Reading a minibinder interface on a DUF4268 protein

The surface that the binder covers is a mostly helical patch where nonpolar side chains lie beside charged ones. It belongs to the target, a DUF4268 domain-containing protein from Paludibacteraceae. All structures and binding outcomes here are computed, not measured.

Target sequence: MYSREELKILKKEFWEGFGEYSSSLPALRFKRRNFLLHNTRFKGVSLKFDATREGAFVILEISHKDTARQQRIYDHFLRYKVILEEDFPDGLIWEEMYLLETGQMVSRIYTMQANLDIHRRAHWPDFYRFMADAMIRLERNFLDVKSAWSE

Starting binder sequence: SLIESVNRWRRIAKKVVEEAETEETKKAAEVVSKKLMELYEKSKREGTVDVEEFLELIKRLMEVIAN

This is the structural model for those sequences.
């Protein structure tokens, strides 16, 4: 069991370690301070990592103040599902309406690896491999679907 | 590699054929799928990709999907 301060340090170490792991991977474009978010240049769409006691997550998150526009964006990705899911043999998890802990309603399209726990340092190499490999595929596929987006 | 990208789009086109809901969509996707296969084989033989042809085939497939 970790104290609040120990958990803060643990998480900092985790993300710094991921930064080191991923720095040798030219396909990844995140910075240390932006490990959790990926600037997509698509308003309302973020590519995110998450790591919890339940597993590793790589997430395309859609959040827009205009609910109709958020739905339009989600529907665009759904139309091109075959492209977005390329090289994901088990597909992706599609959540049109997901309530964040902040109370904000977003859409999420993601993959995860269960049975990994961020509190267990022995699991960290598996987190890093999964997060990096999945983000490389998701970002590539995302860019292809984005290319078909029109205002 | 760019040749690997051609193969990736060939796989995508094959899935579009398999998932097509209309015969019109299926036939259009089959045309693109065959052309991507031919482009992939040509690219492997030559060690290079005809980028103009590749981008046109991607555009056609995207139009098929959107339809």
């Amino acid at each position: 069991m970790y104290s609040r301060e120990e958990l803060k340090i643990l998480k900092k170490e985790f993300w710094e370690g991921f930064g080191e792991y991923s720095s040798s991977l030219p396909a990844l474009r995140f910075k240390r301070r932006n490990f959790l978010l990926h600037n997509t240049r698509f308003k309302g769409v973020s590519l995110k990592f998450d790591a919890t006691r339940e597993g590793a997550f790589v997430i395309l998150e859609i959040s827009h103040k205009d609910t109709a526009r958020q739905q339009r964006i989600y529907d665009h990705f759904l139309r091109y599902k075959v492209i977005l899911e390329e090289d994901f043999p088990d597909g992706l998890i599609w959540e049109e309406m997901y309530l964040l802990e902040t109370g904000q309603m977003v859409s999420r399209i993601y993959t995860m690896q269960a049975n990994l726990d961020i509190h267990r340092r022995a699991h960290w190499p598996d987190f890093y491999r999964f997060m990096a490999d999945a983000m490389i595929r998701l970002e590539r596929n995302f860019l292809d679907v984005k290319s078909a987006w029109s205002e | 590699s760019l040749i690997e990208s051609v193969n990736r789009w060939r796989r995508i086109a094959k899935k579009v054929v398999e998932e097509a809901e209309t015969e019109e969509t299926k036939k259009a996707a089959e045309v693109v799928s065959k052309k991507l296969m031919e482009l992939y084989e040509k690219s492997k033989r030559e060690g290079t990709v005809d980028v103009e042809e590749f981008l046109e085939l991607i555009k056609r497939l995207m139009e098929v999907i959107a339809n």

The binder has 67 residues, and every residue mentioned with a higher number belongs to the target. Initially, binder helix 1 brings R8, W9, R11, I12, K15 and V16 to the interface, facing V82, I83, the loop residue E86, R140, N141 and D144. Helix 3 lays M62 and I65 against Y80, V82 and I83. Each variant is made from, and compared with, the best design so far.

1. Q: Would the R8K, W9I, M62L variant be a stronger or a weaker candidate for binding the target? A: Much weaker, the prediction suggests. Originally, R8 forms salt bridges with E86 and D144 and a hydrogen bond with N141, W9 rests against I83 and D144, and M62 touches Y80 and I83. The variant has no reliable placement on the target. Lysine keeps the charge without arginine's broad hydrogen-bonding group, and isoleucine is smaller than tryptophan, but their effects cannot be separated.

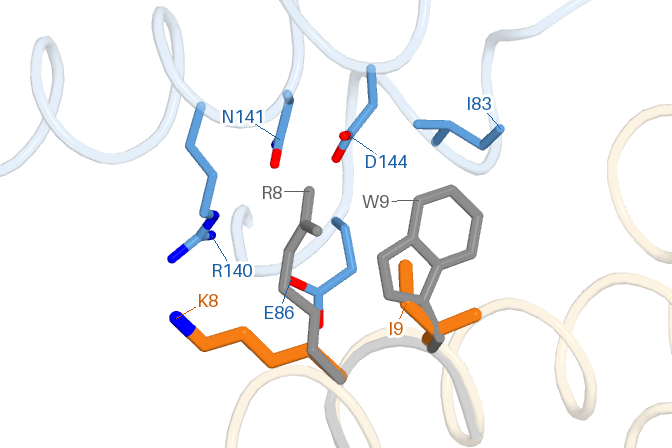
R8K and W9I overlaid on the earlier pose near I83, E86 and D144, with old side chains gray, new ones orange and target residues blue. Only one of the repeated predictions is pictured each time, with dashes for its possible hydrogen bonds; the text counts only contacts that most of the models share.

2. Q: Does combining W9S, R11K and A66M improve complementarity with the target? A: No, predicted binding worsens sharply. Serine removes the large ring that covers I83, lysine replaces an arginine paired with E86, and methionine enlarges a helix 3 residue that only grazes R79 and Y80. No dependable pose emerges, and any of these mutations could contribute.

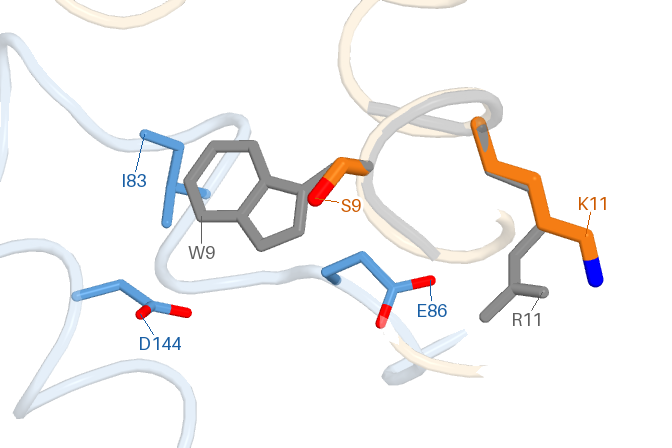
W9S and R11K overlaid on the earlier pose near I83, E86 and D144.

3. Q: Good or bad for binding: R8Q, M62N and I65V together? A: Very bad, by prediction. Glutamine removes the charge facing E86 and D144, while asparagine and valine shorten the helix 3 side chains covering Y80 and I83. The complex is too uncertain to show new contacts, and the starting design remains the best so far.

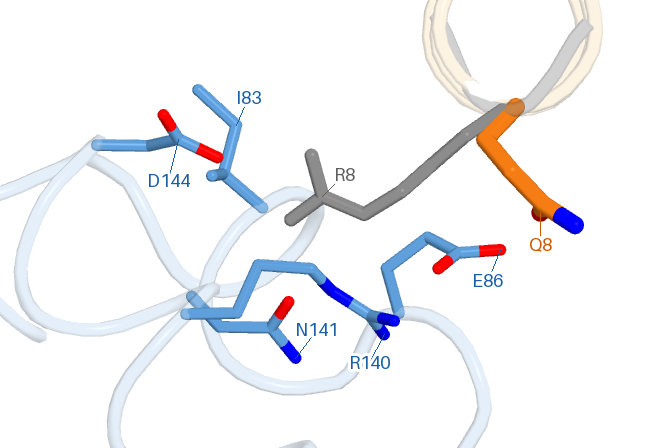
R8Q overlaid on the earlier pose near E86, N141 and D144.

4. Q: Would M62Y make a stronger or a weaker candidate? A: Stronger, the prediction suggests. Tyrosine keeps methionine's contacts with Y80 and I83, reaches A148, and hydrogen-bonds to S147 and the backbone of D144. A ring tipped with a hydroxyl seems to suit this nonpolar spot with its polar rim. Although I65 loses its contact with V82, M62Y is carried forward into the best design so far.

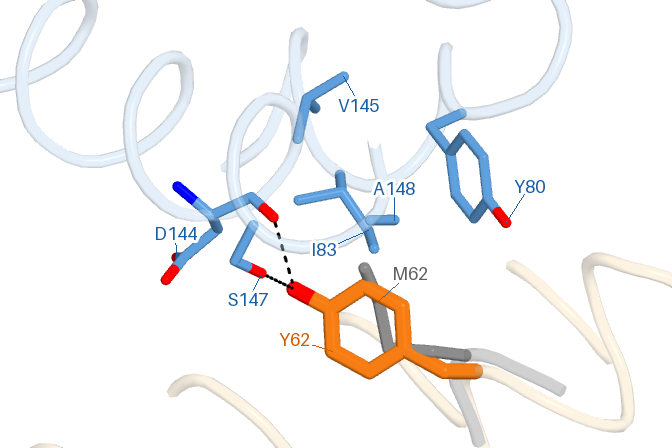
M62Y among Y80, I83, D144, S147 and A148.

5. Q: Does A66W improve the fit at the interface? A: No, modelled binding is far worse. In the best design so far, A66 near the end of helix 3 hydrogen-bonds through its backbone to R79. Tryptophan has the same backbone but may be too bulky for such a close approach. With no trustworthy pose, crowding remains an inference.

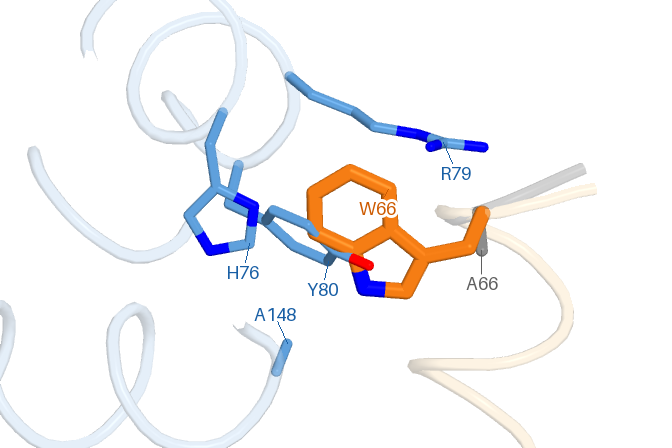
A66W overlaid on the earlier pose near R79 and Y80.

6. Q: Good or bad for binding: R8L? A: Very bad, as computed. R8 on helix 1 lies against E86 and R140, and its link to E86, N141 and D144 evidently tolerates the nearby positive charge of R140. Leucine can form neither salt bridges nor side-chain hydrogen bonds, which probably explains why the binder finds no convincing position.

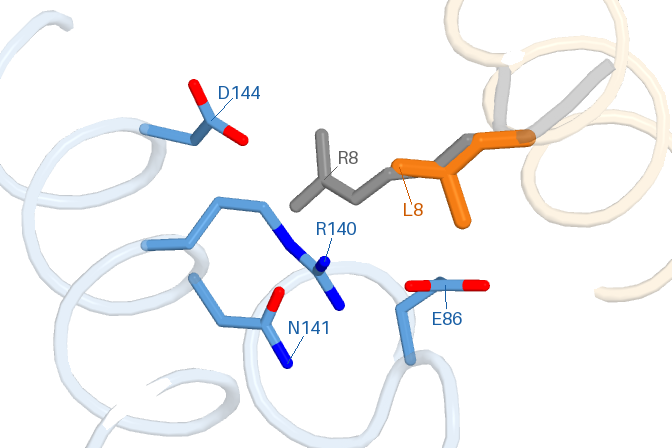
R8L overlaid on the earlier pose near E86, R140, N141 and D144.

7. Q: Is the R11L, Y62T, A66W variant a stronger or a weaker candidate? A: It is predicted to be much weaker. Leucine cannot keep the salt bridge from position 11 to E86, and threonine is probably too short to span from Y80 to S147 as Y62 does. The pose is unreliable. A66W already fares poorly alone, so this says little about the other mutations.

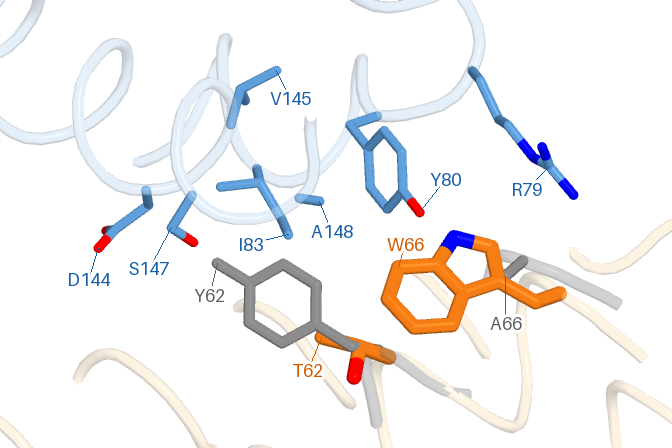
Y62T and A66W overlaid on the earlier pose near R79, Y80, I83 and S147.

8. Q: Do R8Q, I12K and V16Y together improve complementarity? A: No, expected binding falls steeply. Along helix 1, the variant neutralizes R8, places a charge where I12 leans on E86, and puts a large ring where V16 meets V82. Lysine might in principle pair with E86, but there is no credible pose to show it, and no single cause can be assigned.

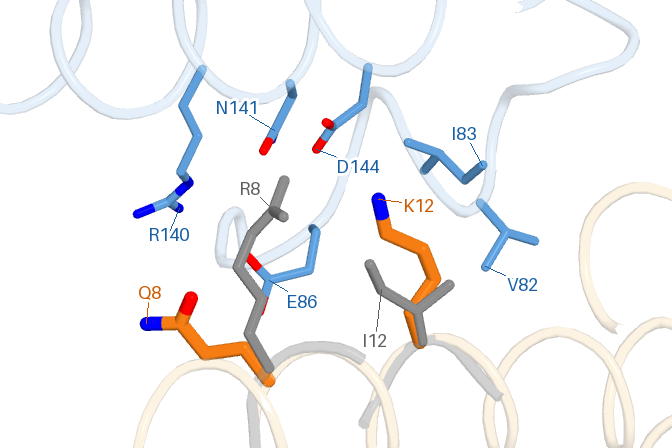
R8Q and I12K overlaid on the earlier pose near V82, E86 and D144.

9. Q: Good or bad for binding: R8Y? A: Very bad in the prediction. Tyrosine is long and can donate a hydrogen bond, but it is rigid and offers no positive charge to E86 and D144. As with leucine, the placement becomes uncertain, suggesting that size cannot substitute for arginine's chemistry.

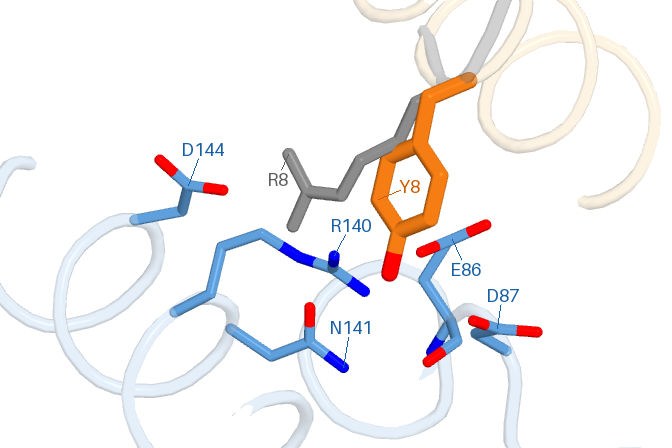
R8Y overlaid on the earlier pose near E86, R140, N141 and D144.

10. Q: Would W9Y give a stronger or a weaker candidate? A: Much weaker, according to the model. Tyrosine on helix 1 gains a hydrogen bond to D144 but gives up tryptophan's close packing against I83 and D144. Elsewhere, I65 regains contact with V82. The broad tryptophan ring appears to be worth more than these gains, perhaps because it shields the nonpolar I83 from water.

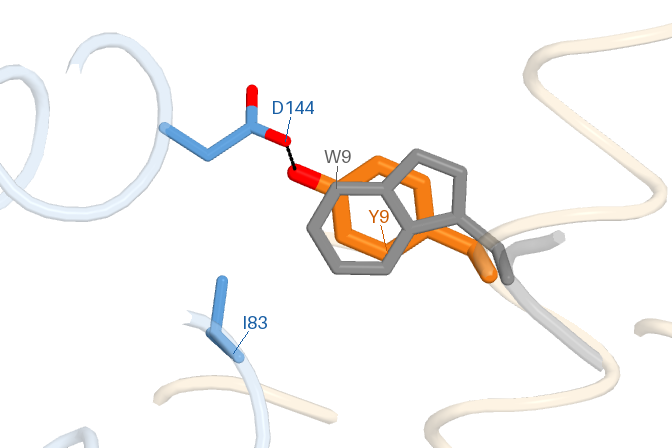
W9Y beside I83 and D144.

11. Q: Does the combination R8Y, R11H and Y62N improve the match to the target? A: No, computed binding deteriorates greatly. Neither tyrosine nor the usually neutral histidine replaces the charge that the arginines present to E86, and asparagine lacks the ring that Y62 sets against Y80 and I83. No firm pose results. R8Y alone has a similar effect, leaving the cost of the others unknown.

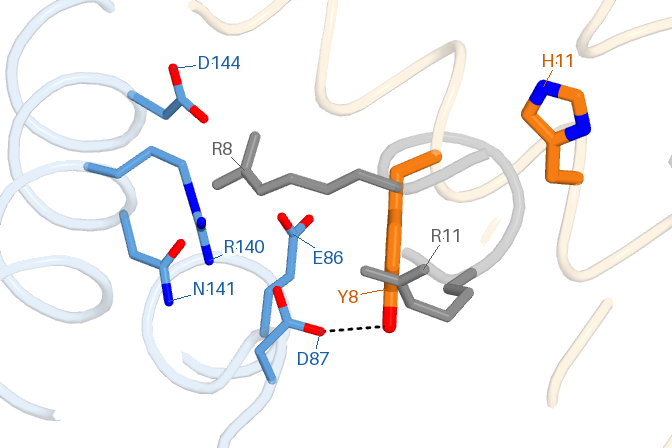
R8Y and R11H near E86, R140, N141 and D144.

12. Q: Good or bad for binding: R11I, I65Y and A66K together? A: The prediction is very bad. Isoleucine forfeits the salt bridge from R11 to E86. On helix 3, tyrosine adds bulk where I65 meets Y80 and I83, and lysine brings a positive charge near R79. Each is a plausible liability, but the uncertain structure cannot distinguish among them.

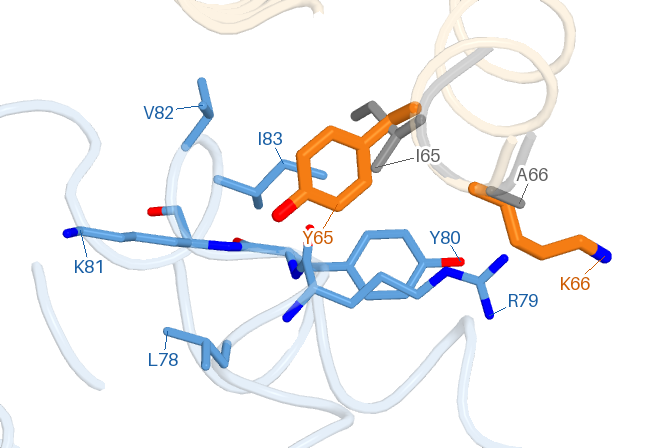
I65Y and A66K overlaid on the earlier pose near R79, Y80, V82 and I83.

13. Q: Would R8N, V16M and A66Y make a stronger or a weaker candidate? A: Far weaker, by prediction. Asparagine is short and uncharged, a poor match for the acids that R8 bridges. The other mutations enlarge small residues beside V82 and R79. The binder has no well-defined position, so lost charge and crowding both remain possible causes.

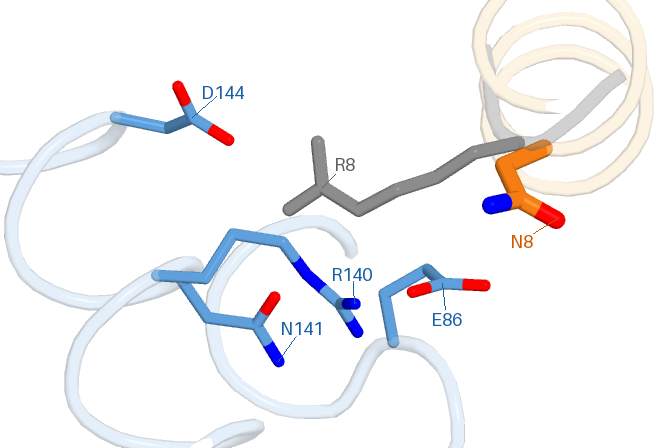
R8N overlaid on the earlier pose near E86, N141 and D144.

14. Q: Does V16Y alone improve complementarity? A: No, predicted binding drops a long way. V16 on helix 1 makes a compact nonpolar contact with V82. Tyrosine may need more room than this spot offers, although the model gives no dependable structure in which to check for a clash.

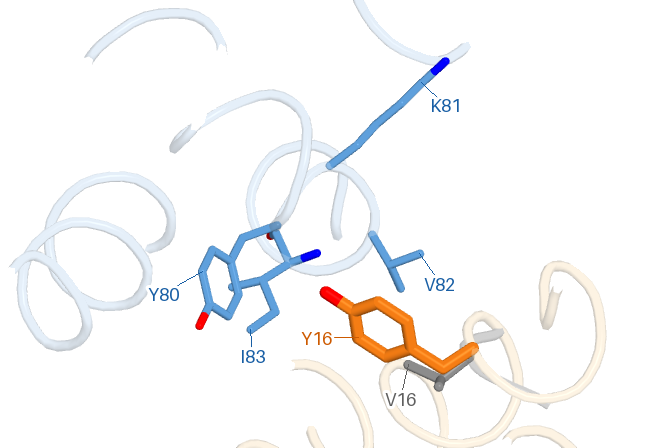
V16Y overlaid on the earlier pose near Y80, V82 and I83.

15. Q: Good or bad for binding: I12R? A: Very bad, as modelled. I12 on helix 1 sits against E86, which might make a positive charge seem attractive. Instead, the binder adopts a different pose, with R12 forming a salt bridge to D87. That pairing apparently does not compensate for disturbing the original fit.

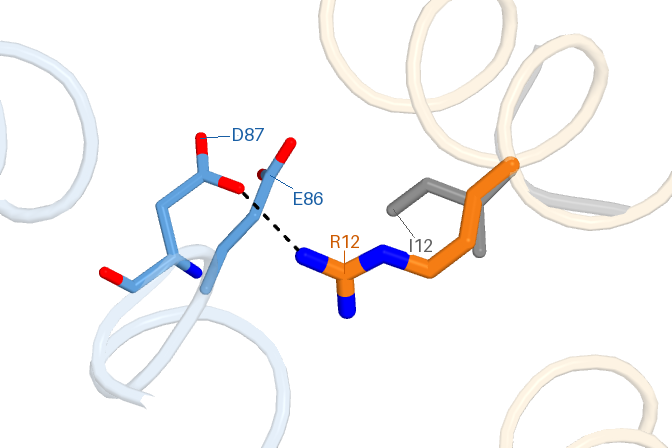
I12R near E86 and D87, with the old binder overlaid on the new pose.

16. Q: Is R8Q by itself a stronger or a weaker candidate? A: It is expected to be much weaker. Glutamine can hydrogen-bond, but it is shorter than arginine and cannot form salt bridges to E86 and D144. The pose is again unreliable. Together with R8L and R8Y, this points to a need for arginine's charge and reach.

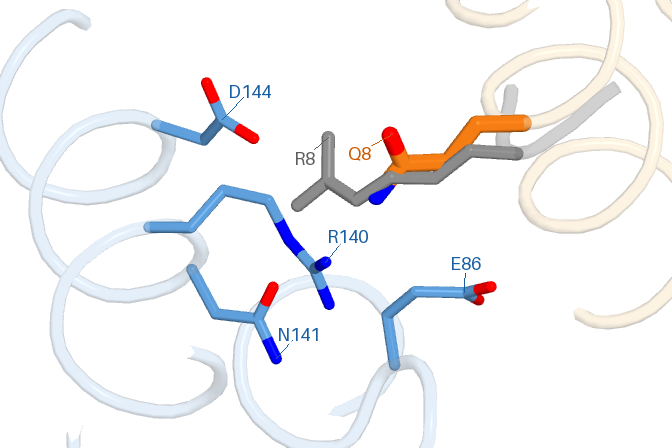
R8Q near E86, R140, N141 and D144.

17. Q: Does I12W improve the fit against the target? A: No, computed binding is far poorer. Tryptophan keeps the position hydrophobic but greatly enlarges the side chain next to E86, and no convincing complex forms. Since arginine also fares poorly here, the space seems to suit a compact residue.

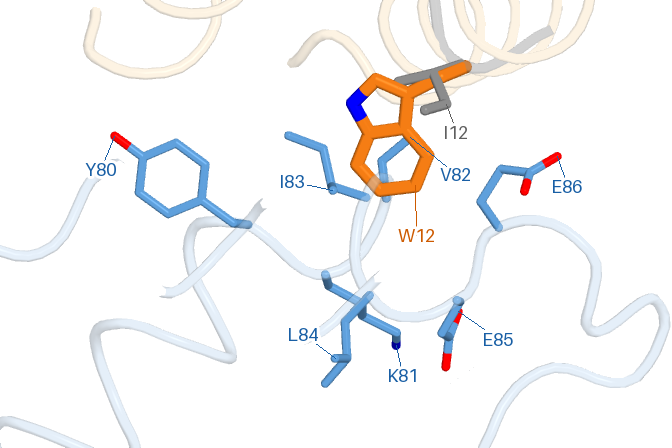
I12W overlaid on the earlier pose near V82, I83 and E86.

18. Q: Good or bad for binding: S5E, V16T and I58K together? A: Good, by prediction. On helix 1, S5 has no steady target contact, whereas E5 just brushes the oppositely charged R140. T16, similar in size to valine, touches V82 only lightly. Position 58 on helix 3 makes no lasting target contact before or after. Meanwhile, I12 and I65 gain contact with V82, and A66 settles against Y80. This closer seating may explain the gain, but no single mutation can take the credit. All three are carried forward.

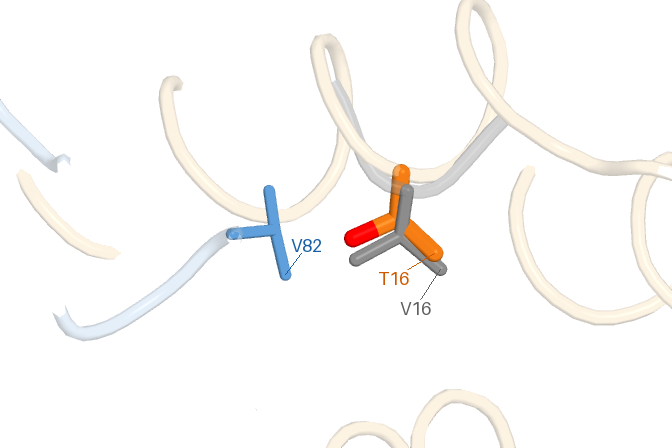
V16T beside V82.

The best design overall combines M62Y with S5E, V16T and I58K. Its predicted binding is far better than that of the starting design, and its interface is modelled with confidence.

Final binder sequence: SLIEEVNRWRRIAKKTVEEAETEETKKAAEVVSKKLMELYEKSKREGTVDVEEFLELKKRLYEVIAN

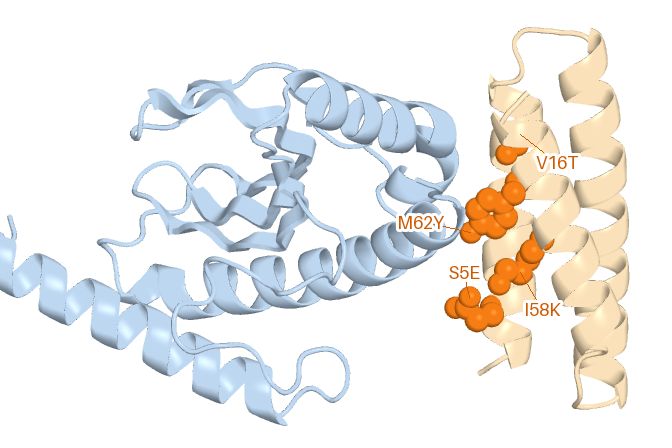
The whole final complex, with the target pale blue, the binder pale orange and side chains that differ from the start as orange spheres.

What does this target want from a binder? On helix 1, the predictions favor arginine at position 8 to engage E86, N141 and D144, tryptophan at 9 to cover I83, and a compact hydrophobic residue at 12 against V82 and E86. Position 16 appears to prefer a small side chain. R11 pairs with E86 and K15 lies against V82, though neither is tested alone.

On helix 3, the predictions favor tyrosine at 62, which joins nonpolar contact with Y80, I83 and A148 to hydrogen bonds with S147 and the D144 backbone. I65, also untested alone, covers Y80, V82 and I83, while a small alanine at 66 fits against Y80.

The predictions argue against removing the charge at 8, trading the tryptophan's packing at 9 for a hydrogen bond, putting arginine at 12, or introducing large aromatic rings at 12, 16 or 66.